Reshaping an antibody Fv against a Gemmiger DUF739 family protein

The target, a DUF739 family protein from Gemmiger: MKGSYRELHSAIIRAGFTCSNLASAIGISPQALSHKMNGYSLFTTKEIARIGKVLNIPKNDYYTIFIEPLT

The starting Fv: VH: EVQLVESGPSLVKPSQTLSLTCSVTGDSVTSDAWNWIRKFPGNKLEFMGYIFSGPYTYYKPSLKSRISITRDTSKNQYFLQLNSVTAEDTATYYCAREEYDEESGVWIIKYWGQGTSVTVSS VL: DIQMTQTTSSLSASLGDGITISCRASQDIGKELNWYQQKPDGTVKLLIYYASRLQSGVPSRFSGSGSGTDYSLTISNLEQEDIATYFCQQGLQNPTTFGGGTKLEIK

The two are predicted to dock like this:
Amino acid sequence: MKGSYRELHSAIIRAGFTCSNLASAIGISPQALSHKMNGYSLFTTKEIARIGKVLNIPKNDYYTIFIEPLT
Amino acid sequence: EVQLVESGPSLVKPSQTLSLTCSVTGDSVTSDAWNWIRKFPGNKLEFMGYIFSGPYTYYKPSLKSRISITRDTSKNQYFLQLNSVTAEDTATYYCAREEYDEESGVWIIKYWGQGTSVTVSS
Amino acid sequence: DIQMTQTTSSLSASLGDGITISCRASQDIGKELNWYQQKPDGTVKLLIYYASRLQSGVPSRFSGSGSGTDYSLTISNLEQEDIATYFCQQGLQNPTTFGGGTKLEIK
């Protein structure tokens, strides 16, 4: 898996979340979130949308946060 | 079909707290974003805030010091509290569901309640 | 905050005419622009989302266009039920913001 989700981790911390309460906010288990952030499975488009909504991520940051780890 | 109905007092005195309820049918308030929006005399619309999945909220910064949005999943309702109201808070208050549209990739405020008129006056 | 401007506050038109309502954003909003209809009784419904996509159940005489900062709602073949105030709204950035509205009257 290329890259880590380093920028997502940073966004979580800046928003005052933990990974556990982010998982709760977007309706997945902490294990499912951990697997996705470690590259064992992919975020769905709806999961990305919910993360962006709850963390109030500016649209200009989506590529860096969600797409660059896949490249 | 998702339906939203606002309820609460039509008259509130200055300095008191305005409390409104949105009753939702046709979907659970535990999904998507659930908004409060108001329309002032003169037809200006103002977004106030939303509650998203669980207790996570976003508030318009100018209202942040006096607004609270909460939910009760067992009753499928969500609530607005607006503290320290003045005559400038006189408006029609709407609850509205915002949902993600997968085709366009954006969040859309799609379903609105009928609105409830609130007057702030002595 | 992104400011949304509808420079025309009211319009008057005849049944069967076409009209266009303009909306300008203070910055590029990437087509995250929606149009709402508020009837005289105060009820609000979504007409157009993502600048040009027609919401289900909305008559095809409504259409939207635009990109960047400039957007338009067009209503062709006006009917009596179209008497309403029309609002644009940007969905790009919190807090979401609305235009000042354009009131349509049928003469």
């Amino acid at each position: 898996m290329k890259g880590s989700y380093r920028e997502l981790h940073s966004a979580i911390i800046r928003a005052g979340f933990t990974c556990s309460n982010l998982a709760s906010a977007i309706g997945i288990s902490p294990q499912a979130l951990s697997h996705k952030m470690n590259g064992y499975s992919l975020f769905t488009t709806k999961e990305i949308a919910r993360i962006g909504k709850v963390l109030n991520i500016p649209k200009n940051d989506y590529y860096t946060i969600f797409i660059e780890p896949l490249t | 079909e998702v339906q939203l109905v606002e309820s609460g007092p039509s008259l509130v005195k200055p300095s008191q707290t305005l409390s409104l309820t949105c009753s939702v049918t046709g979907d659970s308030v535990t999904s998507d974003a659930w908004n409060w929006i108001r329309k002032f005399p003169g037809n200006k619309l103002e977004f106030m805030g939303y509650i998203f999945s669980g207790p996570y909220t976003y508030y318009k910064p100018s209202l942040k010091s006096r607004i609270s949005i909460t939910r009760d999943t067992s009753k499928n309702q969500y609530f607005l509290q607006l503290n320290s109201v003045t005559a400038e808070d006189t408006a029609t208050y709407y609850c509205a569901r915002e949902e993600y549209d997968e085709e366009s990739g954006v969040w859309i405020i799609k379903y609105w309640g009928q609105g409830t008129s609130v007057t702030v006056s002595s | 905050d992104i400011q949304m401007t509808q420079t025309t506050s009211s319009l008057s038109a005849s049944l069967g005419d076409g009209i266009t309502i303009s909306c300008r954003a203070s910055q590029d909003i990437g087509k995250e622009l929606n149009w709402y209809q508020q009837k005289p009784d105060g009820t609000v419904k979504l007409l157009i989302y993502y600048a040009s996509r027609l919401q289900s159940g909305v008559p095809s005489r409504f259409s939207g266009s635009g990109s960047g900062t400039d957007y338009s709602l067009t209503i062709s073949n006006l009917e009596q039920e179209d008497i309403a105030t029309y609002f644009c709204q940007q969905g790009l950035q919190n807090p979401t913001t609305f235009g000042g509205g354009t009131k349509l009257e049928i003469k």

The Fv sits on a mostly helical patch. The target offers a nonpolar surface at F17, A25 and V54, a small alanine at A49, basic side chains at R50, K53 and K59, and a polar loop residue at N56. Antibody residues are marked HC (heavy chain) or LC (light chain) and numbered sequentially along each chain, while unmarked residues are the target's.

All structures and effects here come from comparing computed models of the complex, with nothing measured. Each mutant is built on and compared with the reference, the best design so far.

1. HC Y100->I and LC E32->L replace a tyrosine resting on A49 and a glutamate paired with K59. Predicted binding is sharply reduced, and the Fv can no longer be placed with confidence. Losing the ring, the charge or both may be responsible.

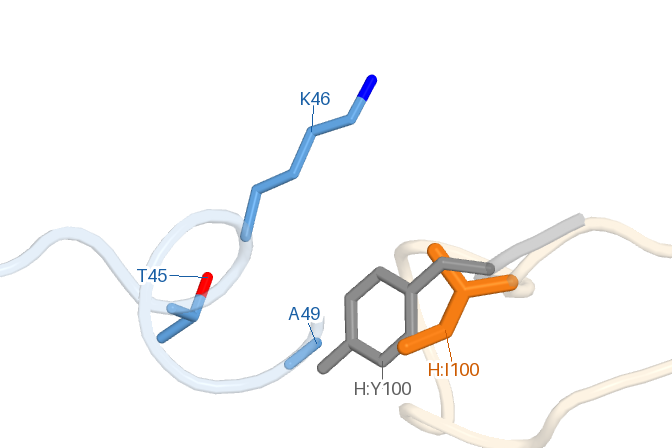
HC Y100->I near T45, K46 and A49, overlaid on the reference pose, with the old side chain gray, the new one orange and target residues blue. Dashes in these pictures mark polar contacts in a single prediction; some don't hold up in repeat predictions, and the text doesn't count them.

2. HC E98->S and LC N94->Y alter a salt bridge partner of K53 and a hydrogen bond partner of N56. The calculation strongly disfavors the pair and gives no reliable complex. Serine cannot balance the lysine's charge and tyrosine may crowd N56, but the effects cannot be separated.

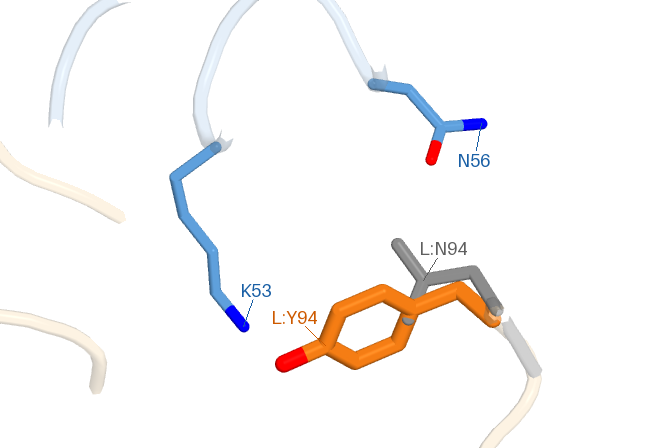
LC N94->Y near K53 and N56, overlaid on the reference pose.

3. HC Y50->K and HC Y56->D change two CDR-H2 tyrosines. The first lies against K53, while the second covers F17, A25 and V54 and hydrogen bonds to the N21 backbone. Predicted binding is greatly reduced, with no dependable pose. Plausibly, lysine repels K53 and aspartate is costly to bury against nonpolar residues.

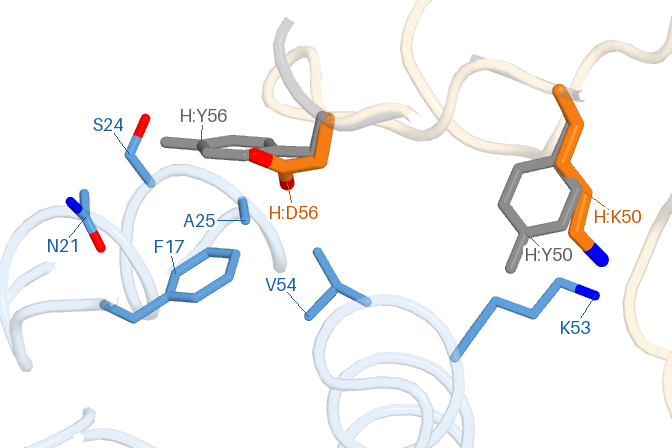
HC Y50->K and HC Y56->D near F17, A25, K53 and V54, overlaid on the reference pose.

4. HC Y50->R changes only the tyrosine against K53. It is strongly disfavored by the calculation, and the placement is again uncertain. The likely problem is that a ring supporting the lysine gives way to a like charge.

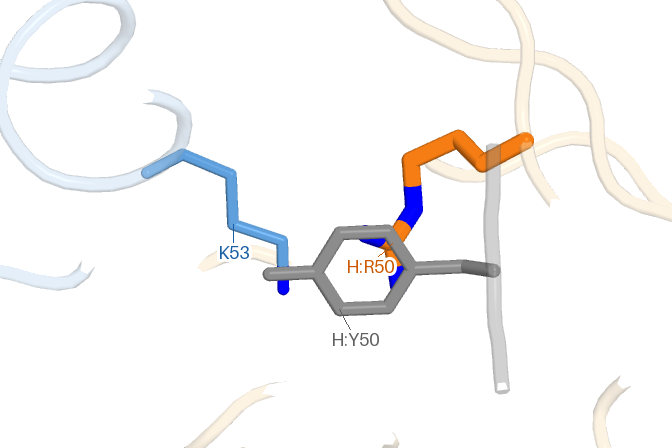
HC Y50->R beside K53.

5. LC Q93->L replaces a CDR-L3 glutamine that has no consistent target contact. Predicted binding is greatly improved, and this mutant becomes the reference. Leucine settles against N56 and P58, probably helping by burying loop surface that was unused. Next door, LC N94 trades its original N56 hydrogen bond for one through its own backbone and adds one to the K53 backbone. HC D32 gains a salt bridge to K46, while HC S53 stops packing against A25 and HC Y56 loses its bond to N21.

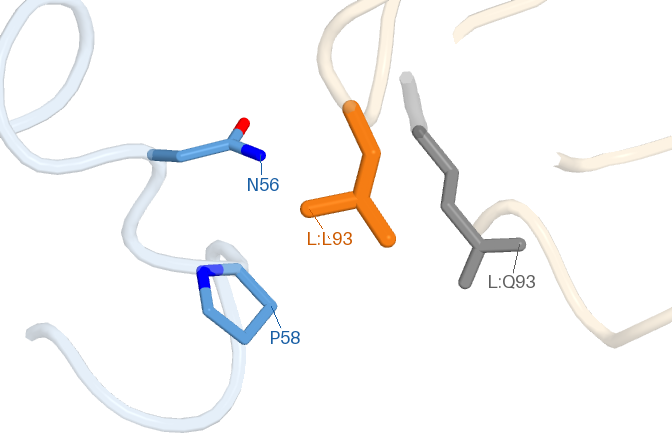
LC Q93->L beside N56 and P58.

6. HC S53->F and HC V106->S replace a serine hydrogen bonded to R50 and a valine grazing K59. Predicted binding is essentially unchanged, so the reference stays. Phenylalanine spreads over I26, G27 and R50, HC S106 still only grazes K59, and LC L92 reaches P58. The added packing may simply offset the lost hydrogen bond.

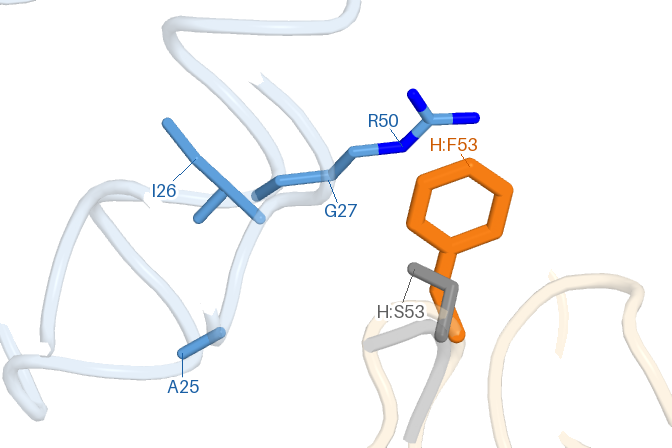
HC S53->F beside A25, I26, G27 and R50.

7. HC Y56->I and HC G105->D change the ring over F17, A25 and V54 and a CDR-H3 glycine whose backbone bonds to K59. The calculation disfavors this mutant. Both new residues keep those contacts, but the HC D32 bridge to K46 and the LC N94 bond to K53 disappear. A subtle shift in fit is possible, and either mutation could cause it.

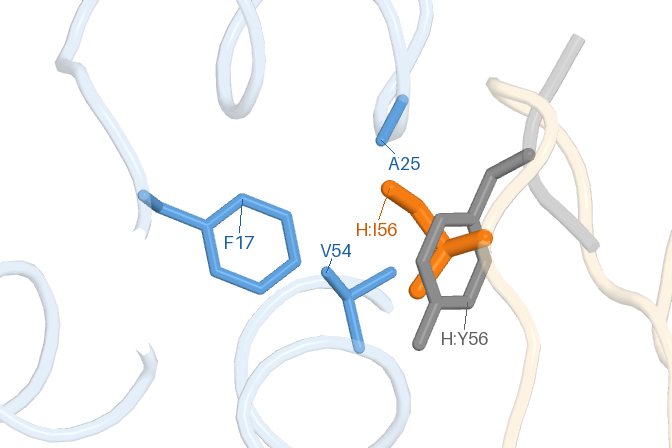
HC Y56->I beside F17, A25 and V54.

8. HC Y50->S puts a small, neutral residue in place of the ring against K53. Predicted binding is reduced. Serine makes no lasting contact, HC F52 comes away from R50 and V54, and LC N94 loses its K53 bond. With no charge introduced, this suggests that the ring itself matters, supporting both the lysine and nearby packing.

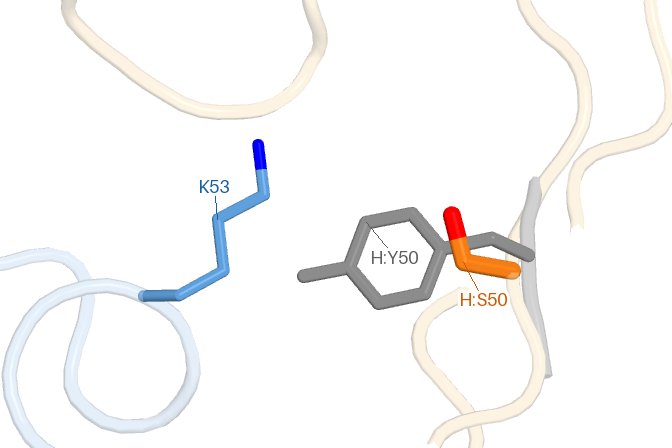
HC Y50->S beside K53.

9. HC Y100->L swaps the CDR-H3 tyrosine on A49 for an aliphatic residue. Predicted binding is about the same, and the mutation is not kept. Leucine covers both A49 and K46, while HC D32 loses its K46 bridge. An aromatic ring seems unnecessary here, so mutant 1 more likely suffers from isoleucine's branching or from its LC mutation.

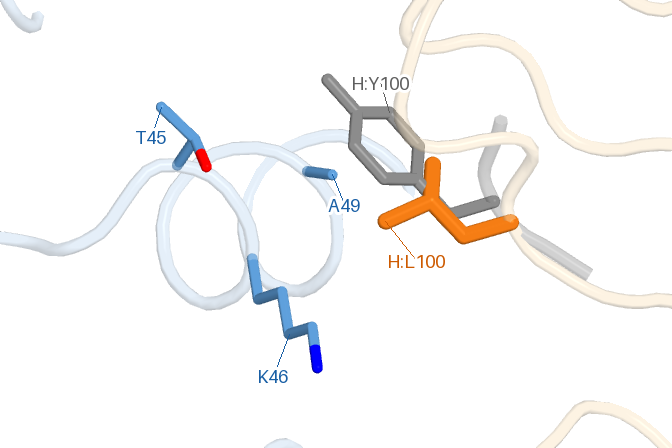
HC Y100->L beside T45, K46 and A49.

10. LC G30->S and LC L92->Y change a glycine with no regular contact and a leucine lying against K59. The calculation shows no real preference, so the reference holds. Serine brushes N60, and tyrosine meets P58 and hydrogen bonds to N60. These gains may be cancelled by losing the LC E32 bridge to K59 and the LC N94 bond to K53.

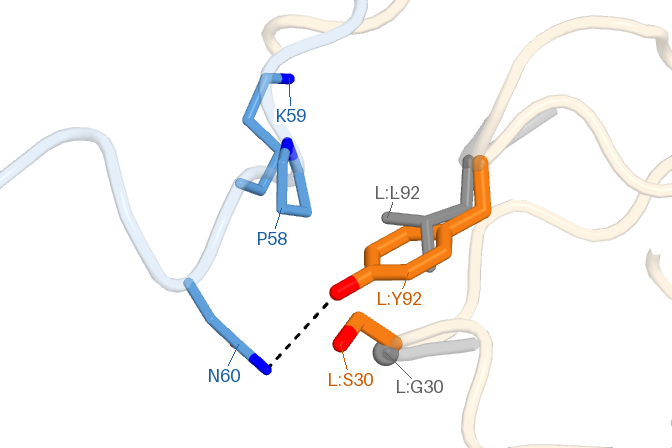
LC G30->S and LC L92->Y beside P58, K59 and N60.

11. HC G105->L adds a side chain to the glycine whose backbone bonds to K59. Predicted binding is reduced. The hydrogen bond is gone, and leucine only skims the lysine. Aspartate keeps that bond in mutant 7, so the bond does not require glycine, but a bulky nonpolar group may displace the loop.

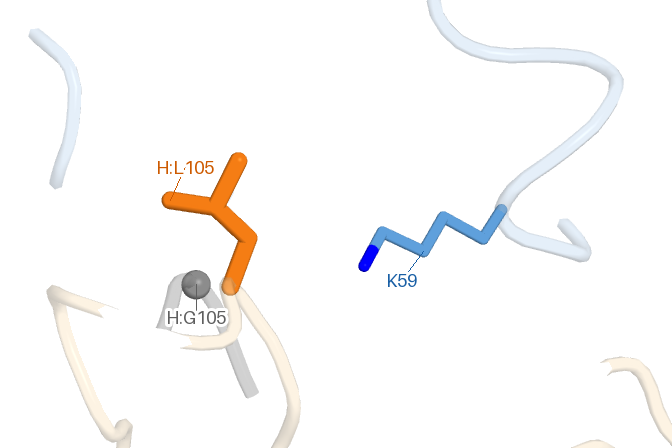
HC G105->L beside K59.

12. HC A33->Y enlarges a CDR-H1 alanine that just reaches K53. The calculation strongly disfavors it. Tyrosine now lies against K53, but HC F52 loses R50 and K53, and HC D32 loses K46. HC F52 and HC S53 pick up A25, and the latter bonds to the S24 backbone. The new ring apparently pushes HC F52 out of a better position.

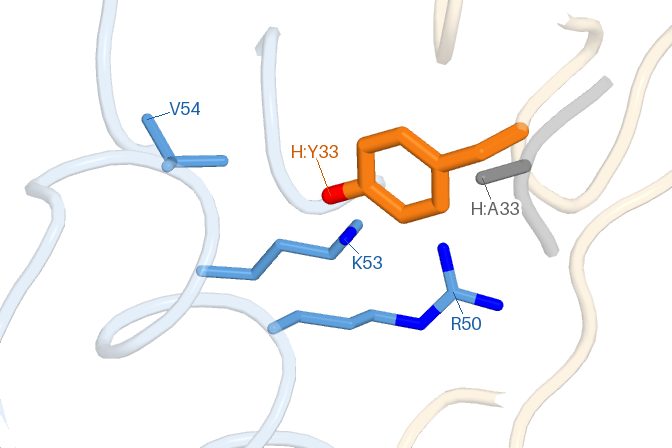
HC A33->Y beside R50, K53 and V54.

13. HC S53->F and HC G54->S replace the serine bonded to R50 and a glycine lightly touching S24 and A25. Predicted binding is improved, and both mutations join LC Q93->L in the reference. Phenylalanine again covers I26, G27 and R50, while the new serine nestles against A25 and hydrogen bonds to its backbone. LC L92 gains P58, although the salt bridges to K46 and K59 and the LC N94 bond to K53 are lost. Comparison with mutant 6 hints that HC S54 contributes, but it is not tested alone.

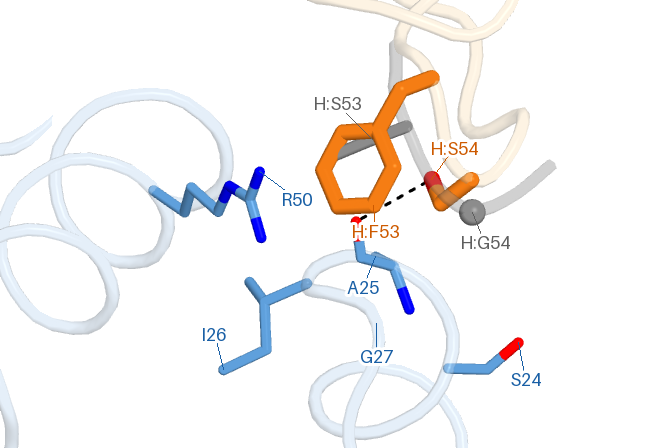
HC S53->F and HC G54->S beside S24, A25, I26, G27 and R50.

14. LC N94->D puts a charge on a residue whose backbone bonds to N56. Predicted binding is effectively unchanged, and asparagine stays. Aspartate preserves that bond and forms a salt bridge with K53, while LC L93 slips off N56. Since K53 already pairs with HC E98, a second acid may add little.

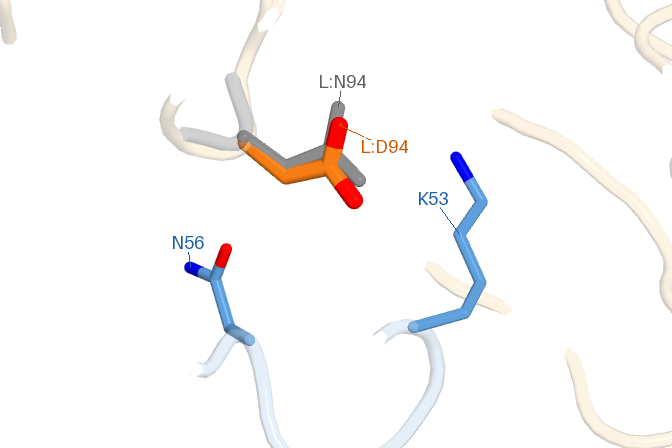
LC N94->D beside K53 and N56.

15. HC W107->G removes a CDR-H3 side chain that spans A49, R50 and K53 and hydrogen bonds to the A49 backbone. Predicted binding is greatly reduced. Glycine holds no stable contact with the target. LC E32 regains K59 and LC N94 adds contacts with K53 and N56, but these apparently cannot replace the indole's broad surface and hydrogen bond.

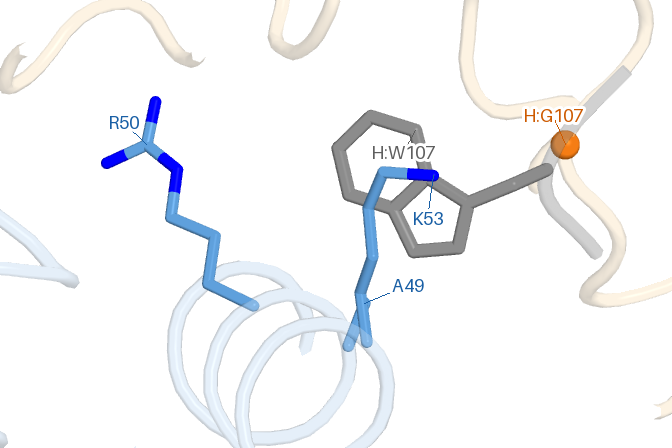
HC W107->G beside A49, R50 and K53.

16. HC Y56->F and LC L93->I alter the tyrosine on F17, A25 and V54 and the leucine on N56 and P58. The pair is neither favored nor disfavored by the calculation and is not kept. Phenylalanine retains the tyrosine's partners, suggesting that the hydroxyl is dispensable, while isoleucine touches only N56.

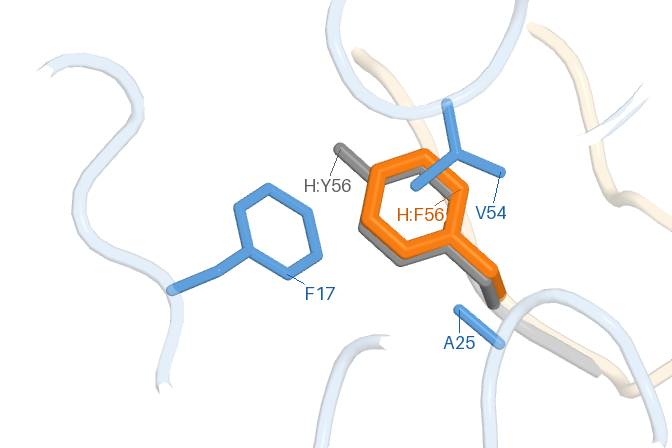
HC Y56->F beside F17, A25 and V54.

The best design overall carries LC Q93->L, HC S53->F and HC G54->S. Its interface is modelled with confidence, and its predicted binding is greatly improved over the start.

Its sequence: VH: EVQLVESGPSLVKPSQTLSLTCSVTGDSVTSDAWNWIRKFPGNKLEFMGYIFFSPYTYYKPSLKSRISITRDTSKNQYFLQLNSVTAEDTATYYCAREEYDEESGVWIIKYWGQGTSVTVSS VL: DIQMTQTTSSLSASLGDGITISCRASQDIGKELNWYQQKPDGTVKLLIYYASRLQSGVPSRFSGSGSGTDYSLTISNLEQEDIATYFCQQGLLNPTTFGGGTKLEIK

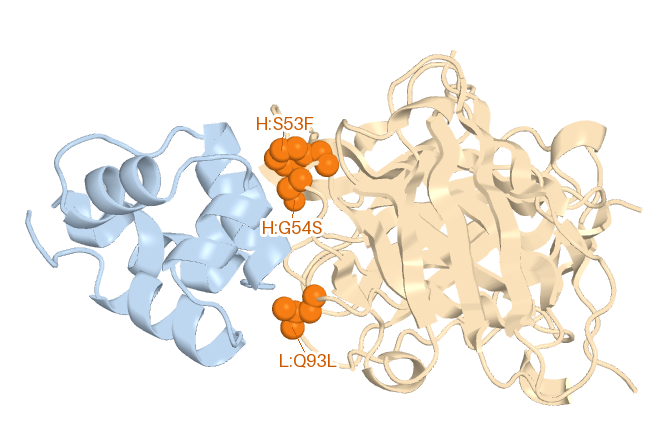
The final complex, with the target pale blue, the Fv pale orange and the side chains that differ from the start as orange spheres.

So what does this target want? The predictions favor aromatic packing around A49, R50 and K53, supplied by HC Y50, HC F52 and HC W107, with the acid HC E98 alongside K53. Long basic side chains offer hydrocarbon surface as well as charge, which probably explains why rings suit them.

Around that core, the predictions favor an aliphatic residue at LC 93 against the N56 and P58 loop, the clearest single gain. They also favor phenylalanine at HC 53 together with serine at HC 54 along A25 to G27. Tyrosine or phenylalanine suits HC 56 over the nonpolar patch, and tyrosine or leucine suits HC 100.

They disfavor a basic or small residue at HC 50, stripping the side chain from HC 107, and adding bulk at HC A33 or HC G105. Extra salt bridges and hydrogen bonds bring no assured gain in predicted binding, so weigh each new contact against what it displaces.